Client: The target is a bacterial histidine phosphatase family protein, with this sequence: MKELCLVRHAKSSWKYPKLDDFERPLNKRGQKNAPFMGKILHQLEFTPDLIITSPASRAAMTARIFAFEIKYPLESILYLSSVYESNERNLIQLLRELDDNLEKIMLVGHNPALTHLANNIGDYPISNLPTSGVFCVALGITSWSGIKNNAGKLKYFEFPKKHA

The starting minibinder is: HDLLYYYLLIVHGAKNEKVFDEAFEVEFEEISKKFGISEEEIKKRARKLVKEVKKEGYNLEKISEEEAKKIAKKLGII

Folding the sequences together gives this model.
Amino acid sequence: MKELCLVRHAKSSWKYPKLDDFERPLNKRGQKNAPFMGKILHQLEFTPDLIITSPASRAAMTARIFAFEIKYPLESILYLSSVYESNERNLIQLLRELDDNLEKIMLVGHNPALTHLANNIGDYPISNLPTSGVFCVALGITSWSGIKNNAGKLKYFEFPKKHA
Amino acid sequence: HDLLYYYLLIVHGAKNEKVFDEAFEVEFEEISKKFGISEEEIKKRARKLVKEVKKEGYNLEKISEEEAKKIAKKLGII
């Protein structure tokens, strides 16, 4: 059985207007919320076989902080530029190409693509995946090539404000 | 998490030095609180580690915990 954990990057800084969007770092709130949410995933015993992230700074930093908290080796994170400025269709195609030995995937990326993907594959409609939000589904598939609309059942939907 | 693990997190994310102080503000605060090292000293040590990792030819995002540990011990910061 396959599991997919969707993570929207933590809140980013607008303090540096001359930086490219790709390079914008997390702001202080994002830097506090990401480890908080990583600890929640650790308590839920989520142990991904692979963390995939957009290489944009805000997503990559979120992925590393989550990896830090759940004890995933930082050097094992996969950075894929196709997750940056992506869409639901391209994300599904990326997931369909995953090695079937991989059972649990964390995908760290951007809205609106992640919110659209969550609503397409999950059974729990959401209006928005918040920053630092985690949407984890259990997929009723044996191969990633079989991922499709409504393939998943929500395991948990966690986000910082839920625990405020 | 031990001090090395915090340094490793910083090294992996240190590619853009122009934002270094803001990018790791919370990590510096946590290290200071847990290990009693001033934030200014932590910043110095972290920058020194990043510089040495690059000097030794490692990719910041690919360096392993064991590789970073050897360098940090050489620098006397752990």
């Amino acid at each position: 059985m396959k599991e997919l954990c969707l993570v929207r990057h933590a809140k980013s800084s607008w303090k540096y207007p001359k930086l490219d969007d790709f390079e914008r770092p997390l702001n202080k709130r994002g830097q506090k919320n990401a480890p908080f949410m990583g600890k929640i995933l650790h308590q839920l015993e989520f142990t991904p076989d692979l963390i995939i992230t957009s290489p944009a700074s805000r997503a990559a930093m979120t992925a590393r902080i989550f990896a830090f908290e759940i004890k995933y080796p930082l050097e094992s994170i996969l950075y894929l530029s196709s997750v940056y400025e992506s869409n639901e269709r391209n994300l599904i195609q990326l997931l369909r190409e995953l090695d079937d030995n991989l059972e649990k995937i964390m995908l760290v990326g951007h809205n609106p693509a992640l919110t659209h993907l969550a609503n397409n594959i999950g059974d729990y409609p959401i209006s928005n995946l918040p920053t630092s939000g985690v949407f984890c589904v259990a997929l009723g598939i044996t191969s990633w090539s079989g991922i499709k609309n409504n393939a998943g059942k929500l395991k948990y939907f966690e986000f910082p404000k839920k625990h405020a | 998490h031990d001090l090395l693990y915090y340094y490793l997190l910083i090294v992996h994310g240190a590619k853009n030095e122009k934002v270094f102080d803001e990018a790791f503000e919370v990590e510096f605060e946590e290290i200071s609180k847990k290990f009693g090292i001033s934030e200014e000293e932590i910043k110095k040590r972290a920058r020194k580690l990043v510089k040495e990792v690059k000097k030794e030819g490692y990719n910041l995002e690919k360096i392993s915990e064991e590789e970073a540990k050897k360098i940090a011990k050489k620098l006397g910061i752990i």

Consultant: Every structure here is computed, and every verdict on binding comes from a predicted score for the interface rather than a measurement.

Client: What does V19→Y/E25→L do to the binder?

Consultant: Predicted affinity falls sharply, and the pose shifts. In the binder's second helix, V19 lies against target Y16 and P25, whereas the tyrosine meets target L19. Leucine at 25 touches target Y16, giving up glutamate's salt bridge to target K28 and a backbone hydrogen bond to Q31. Binder Y6 and L9 also leave target F68. Either mutation could be responsible.

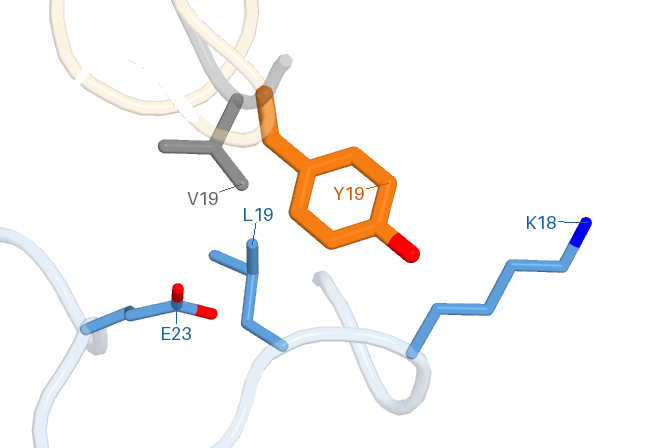
V19→Y near target K18, L19 and E23, with the old binder overlaid on the new pose, the old side chain gray, the new one orange and target residues blue. Only one of the repeated predictions is pictured each time, with dashes for its possible hydrogen bonds; the text counts only contacts that most of the models share.

Client: And H1→W, at the binder's N-terminus?

Consultant: It is inferior by the score. Histidine rests on target F68. Tryptophan keeps that contact, hydrogen-bonds to the F68 backbone and reaches target E69 and K71, so the contacts do not explain the decline.

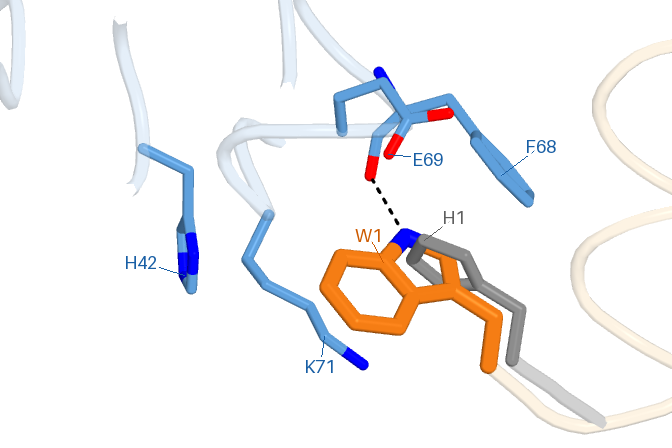
H1→W with target H42, F68, E69 and K71.

Client: How does H1→N/G13→Y fare?

Consultant: Predicted affinity drops steeply, and no reliable pose emerges. G13, in the binder's first helix, only grazes target R64. A tyrosine may not fit where glycine sits, but the change at position 1 could matter too.

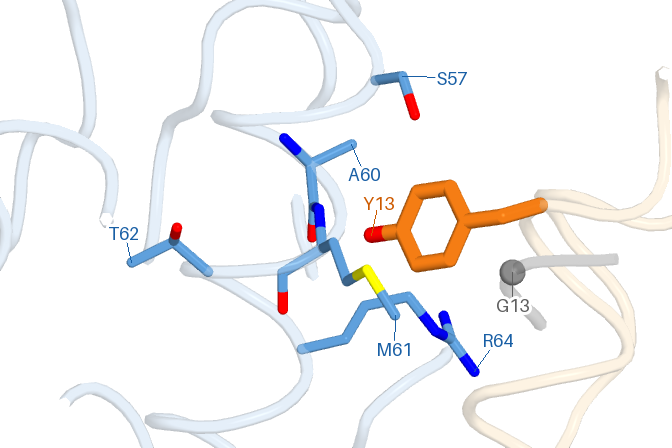
G13→Y with target S57, A60, M61, T62 and R64.

Client: What about E25→Y/S64→T?

Consultant: Predicted affinity rises, and this becomes the parent sequence. Tyrosine trades the salt bridge with target K28 for a hydrogen bond to its backbone, and lies along target K28, Q31 and K32, whose long side chains can cushion a ring. In a binder loop, threonine settles against target E75, which serine hardly reaches. Both could contribute, offsetting losses such as binder E29's salt bridge to target K28.

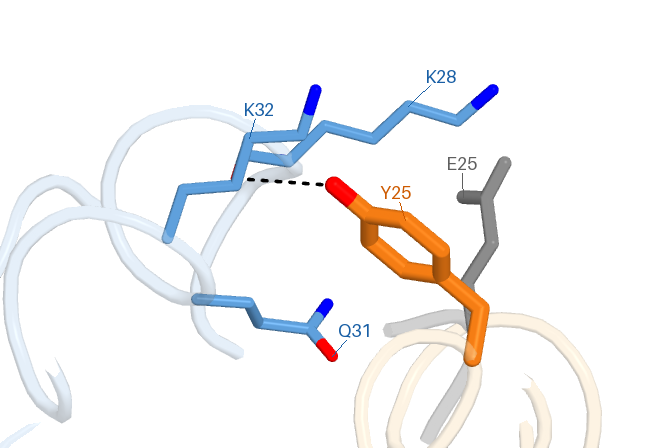
E25→Y with target K28, Q31 and K32.

Client: What happens with H1→M?

Consultant: The variant is far inferior by the score. In this parent, H1 hydrogen-bonds to the backbone of target F68 and touches F68 and K71. Methionine, lacking a side-chain donor, keeps only the F68 packing. Binder Y5 also loses its bond to the target Y72 backbone, and binder L9 leaves target L74, suggesting a disturbance along the first helix.

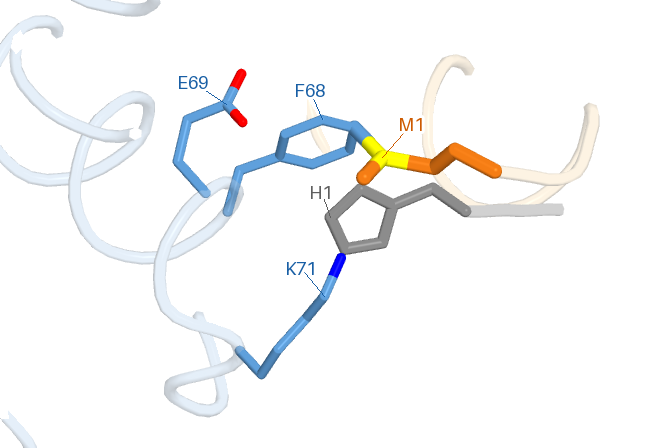
H1→M with target F68, E69 and K71.

Client: And H1→F/Y5→M?

Consultant: Predicted affinity falls a long way. Both new side chains touch target F68, and phenylalanine also meets E69, but the hydrogen bonds from binder H1 and Y5 to the target's F68 and Y72 backbones disappear. Binder L9 again leaves target L74. Nonpolar packing apparently cannot make up for these losses, though the mutations' shares are unclear.

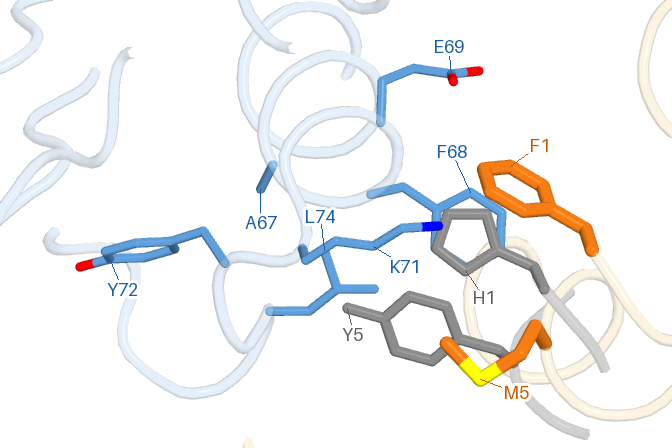
H1→F/Y5→M with target A67, F68, E69, K71, Y72 and L74.

Client: What comes of H12→E/V26→F?

Consultant: A large fall in predicted affinity, with no trustworthy pose. In the parent, H12 lies against target L74 and E75, and V26 against target Q31. Glutamate might repel E75, or phenylalanine might crowd Q31; this variant cannot distinguish the two.

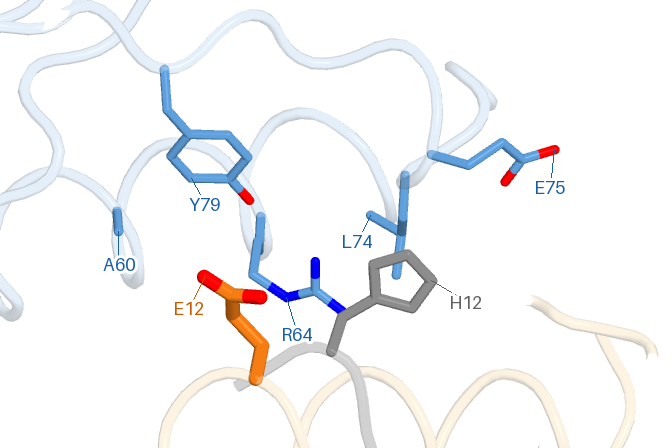
H12→E with target A60, R64, L74, E75 and Y79.

Client: How does Y5→I compare?

Consultant: By the score it is much inferior, and its placement is uncertain. The first-helix tyrosine packs against target F68 and bonds to the Y72 backbone. Isoleucine cannot make that bond, and its branching near the backbone suits a helix less well, which may add to the cost.

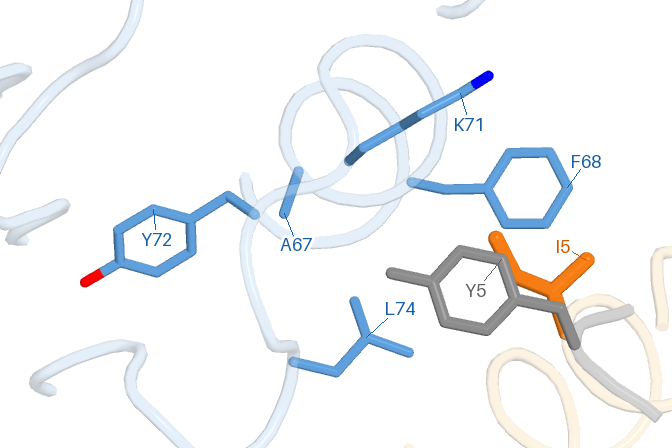
Y5→I overlaid on the parent's pose, with target A67, F68, K71, Y72 and L74.

Client: And Y5→V?

Consultant: Predicted affinity again drops heavily. Valine still touches target F68, but the bond to Y72 is gone. New contacts from binder E22, F24 and V26 to target Y16, M61 and K32, respectively, do not compensate. A purely nonpolar side chain seems ill suited to this spot beside the target's backbone.

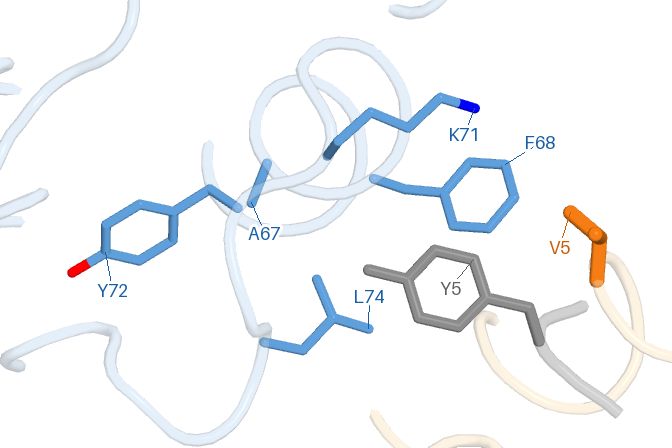
Y5→V with target A67, F68, K71, Y72 and L74.

Client: What about Y5→V/E61→W?

Consultant: It scores as far inferior, without a dependable pose. In the parent, the binder's loop residue E61 rests on target Y79. Since the valine alone already causes a large predicted loss, we learn little about the tryptophan.

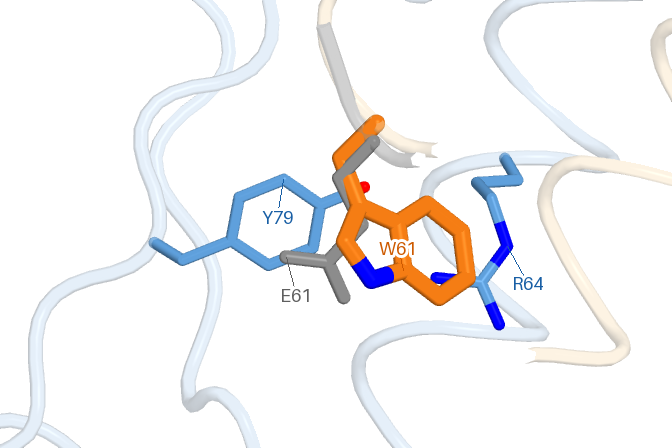
E61→W overlaid on the parent's pose, with target R64 and Y79.

Client: What does Y5→R do?

Consultant: This variant is superior by the score and becomes the parent sequence. Arginine keeps the packing on target F68 and replaces tyrosine's bond to the Y72 backbone with one to the F68 backbone, which binder H1 relinquishes. A long nonpolar stem ending in hydrogen-bond donors plausibly suits this site, even with the like charge of target K71 nearby.

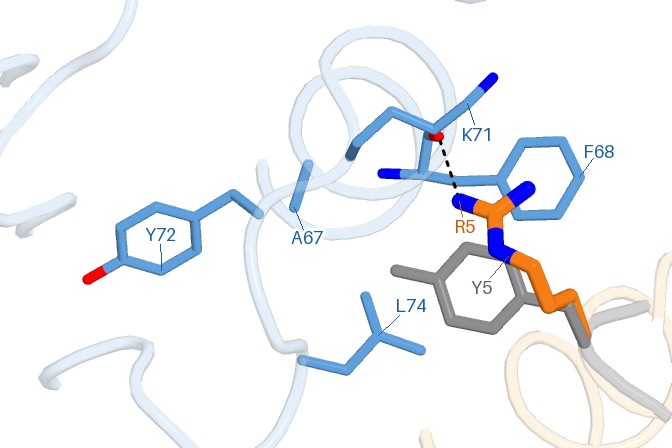
Y5→R with target A67, F68, K71, Y72 and L74.

Client: And L9→K/E27→N?

Consultant: Predicted affinity plunges, and the model finds no convincing pose. L9, in the first helix, nestles among target R64, F68 and L74, while E27 only skims target Q31 and I65. Lysine would put a positive charge into a largely nonpolar patch beside an arginine. That makes it the likelier cause, though it is not isolated.

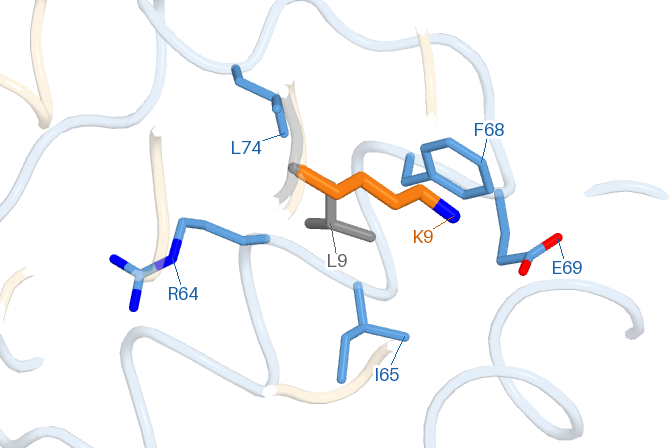
L9→K overlaid on the parent's pose, with target R64, I65, F68, E69 and L74.

Client: How about Y25→D/T64→Q?

Consultant: Predicted affinity falls. Aspartate forms a salt bridge with target K28 but loses tyrosine's backbone bond and its packing along target K28, Q31 and K32. Glutamine touches target E75, as threonine does. Aspartate may be too short to cover this surface, although glutamine could also be costly.

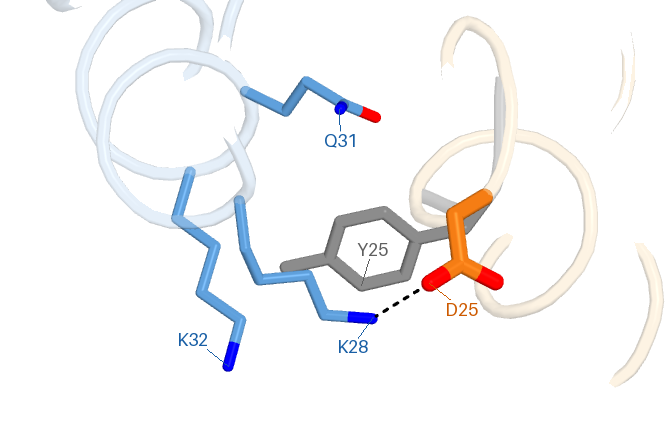
Y25→D with target K28, Q31 and K32.

Client: And Y25→E/E27→I?

Consultant: Here predicted affinity rises, giving a new parent sequence. The restored glutamate both packs against target K28 and pairs with its charge, and the backbone bond to target Q31 returns. Isoleucine only brushes target Q31 and M61. Elsewhere, binder H12 gains a backbone hydrogen bond with target R64, while binder E22 and V26 reach target K15 and K28, respectively. The fit may improve broadly, but neither mutation can take sole credit.

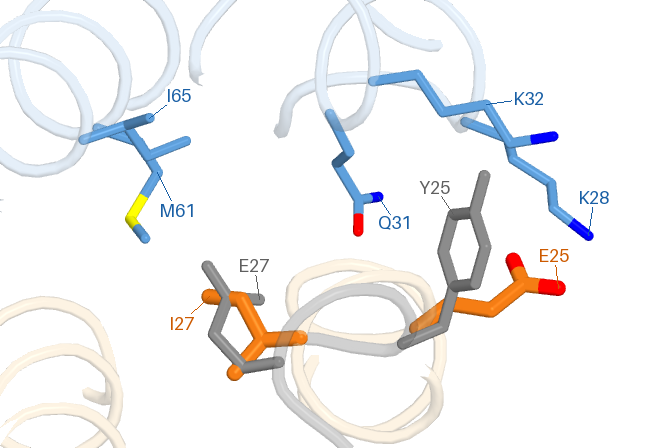
Y25→E/E27→I with target K28, Q31, K32, M61 and I65.

Client: What follows from H12→N/T64→Q?

Consultant: The variant is inferior by the score. Asparagine keeps the backbone bond with target R64 and packs there, but abandons histidine's contacts with target L74 and E75. Glutamine still meets E75. Binder N16 gains a hydrogen bond to target E23, while other contacts with target K28, K71 and Y79 lapse. Losing the ring may matter, but T64→Q appears in both this decline and the aspartate one.

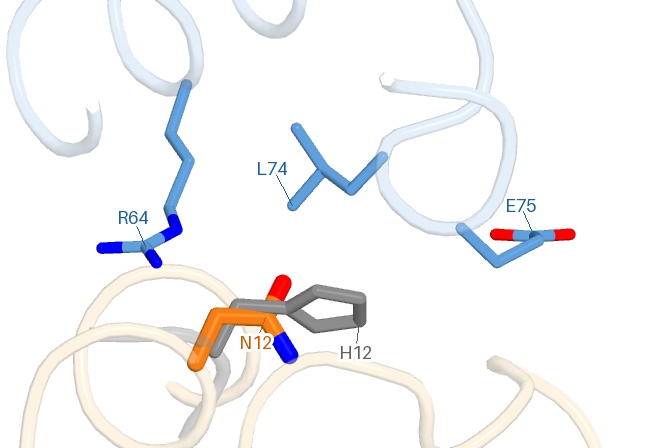
H12→N with target R64, L74 and E75.

Client: What about R5→K?

Consultant: Predicted affinity is essentially unchanged, so the parent stays. Lysine scarcely reaches target F68, losing arginine's packing and backbone bond, but binder H1 takes over both. The two positions seem able to cover for each other here.

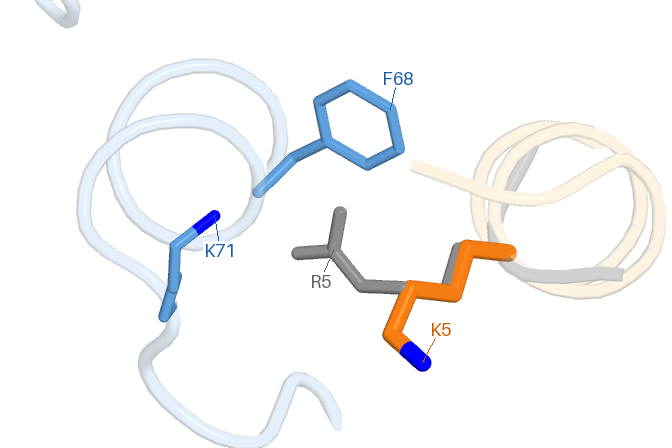
R5→K with target F68 and K71.

Client: And Y6→R/L8→I?

Consultant: The score is about level, and neither mutation is kept. Arginine lies against target F68 as tyrosine does, isoleucine has much less contact with target L74 than leucine, and binder R5 slips off target K71. These first-helix positions appear tolerant, unless opposing effects cancel.

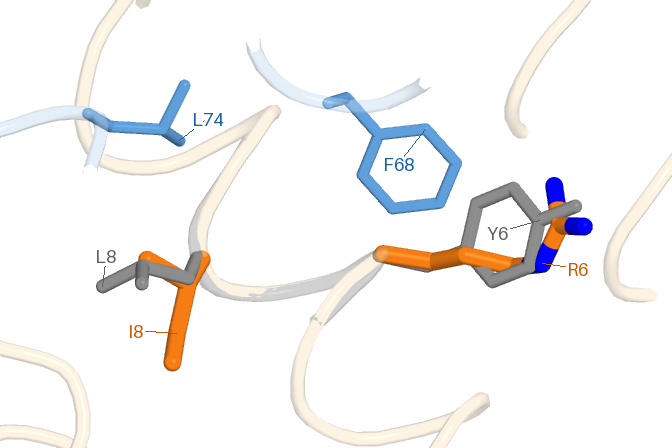
Y6→R/L8→I with target F68 and L74.

Client: How does R5→Q/E25→V turn out?

Consultant: Predicted affinity holds steady, and the parent is retained. Glutamine makes little contact with target F68, and binder H1 again supplies the packing and backbone bond. Valine loses the salt bridge to target K28 yet keeps the packing and the backbone bond to target Q31. Binder A23 adds a backbone bond to that Q31, while binder E22 loses its hydrogen bond to target Y16. The charge at 25 therefore looks dispensable in this setting.

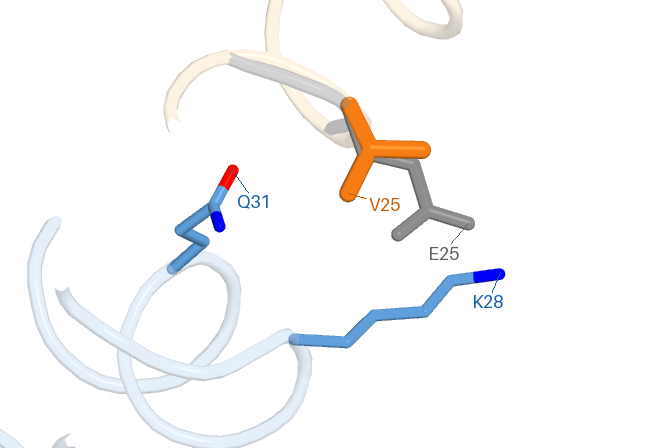
E25→V with target K28 and Q31.

Client: Which design is best overall?

Consultant: The parent carrying Y5→R/E27→I/S64→T, with position 25 back at glutamate. It is far superior to the start by the score, and its interface is confidently predicted. Its sequence is: HDLLRYYLLIVHGAKNEKVFDEAFEVIFEEISKKFGISEEEIKKRARKLVKEVKKEGYNLEKITEEEAKKIAKKLGII

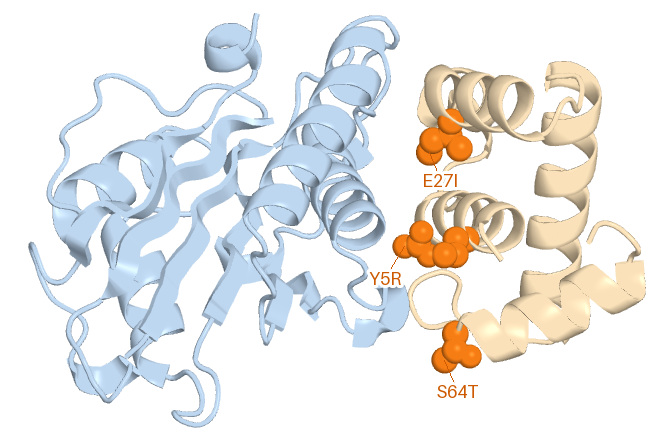
The final complex, with the target pale blue, the binder pale orange and side chains that differ from the start as orange spheres.

Client: What does this target want from a binder?

Consultant: The predictions favor a first helix that covers target F68 and L74, with nonpolar L9 reaching these plus target M61 and R64, and H12 against target L74 and E75. They favor a hydrogen bond to the target backbone at F68, best supplied by binder R5, with H1 standing in when position 5 is lysine or glutamine.

On the second helix, the favored design has V19 against target Y16 and P25, E22 pairing with target K15, F24 on target M61, and E29 pairing with target K28. Positions 25 and 26 pack against that K28 and make backbone bonds to target Q31, with glutamate or valine serving at 25. In the binder's loop, E61 meets target R64 and Y79, and T64 meets target E75.

The predictions disfavor isoleucine or valine at binder position 5, and tryptophan or methionine at 1. Charge at 9, replacing H12, bulk at 13, 19 or 26, aspartate or leucine at 25 and glutamine at 64 also look risky, though that evidence comes only from paired mutations.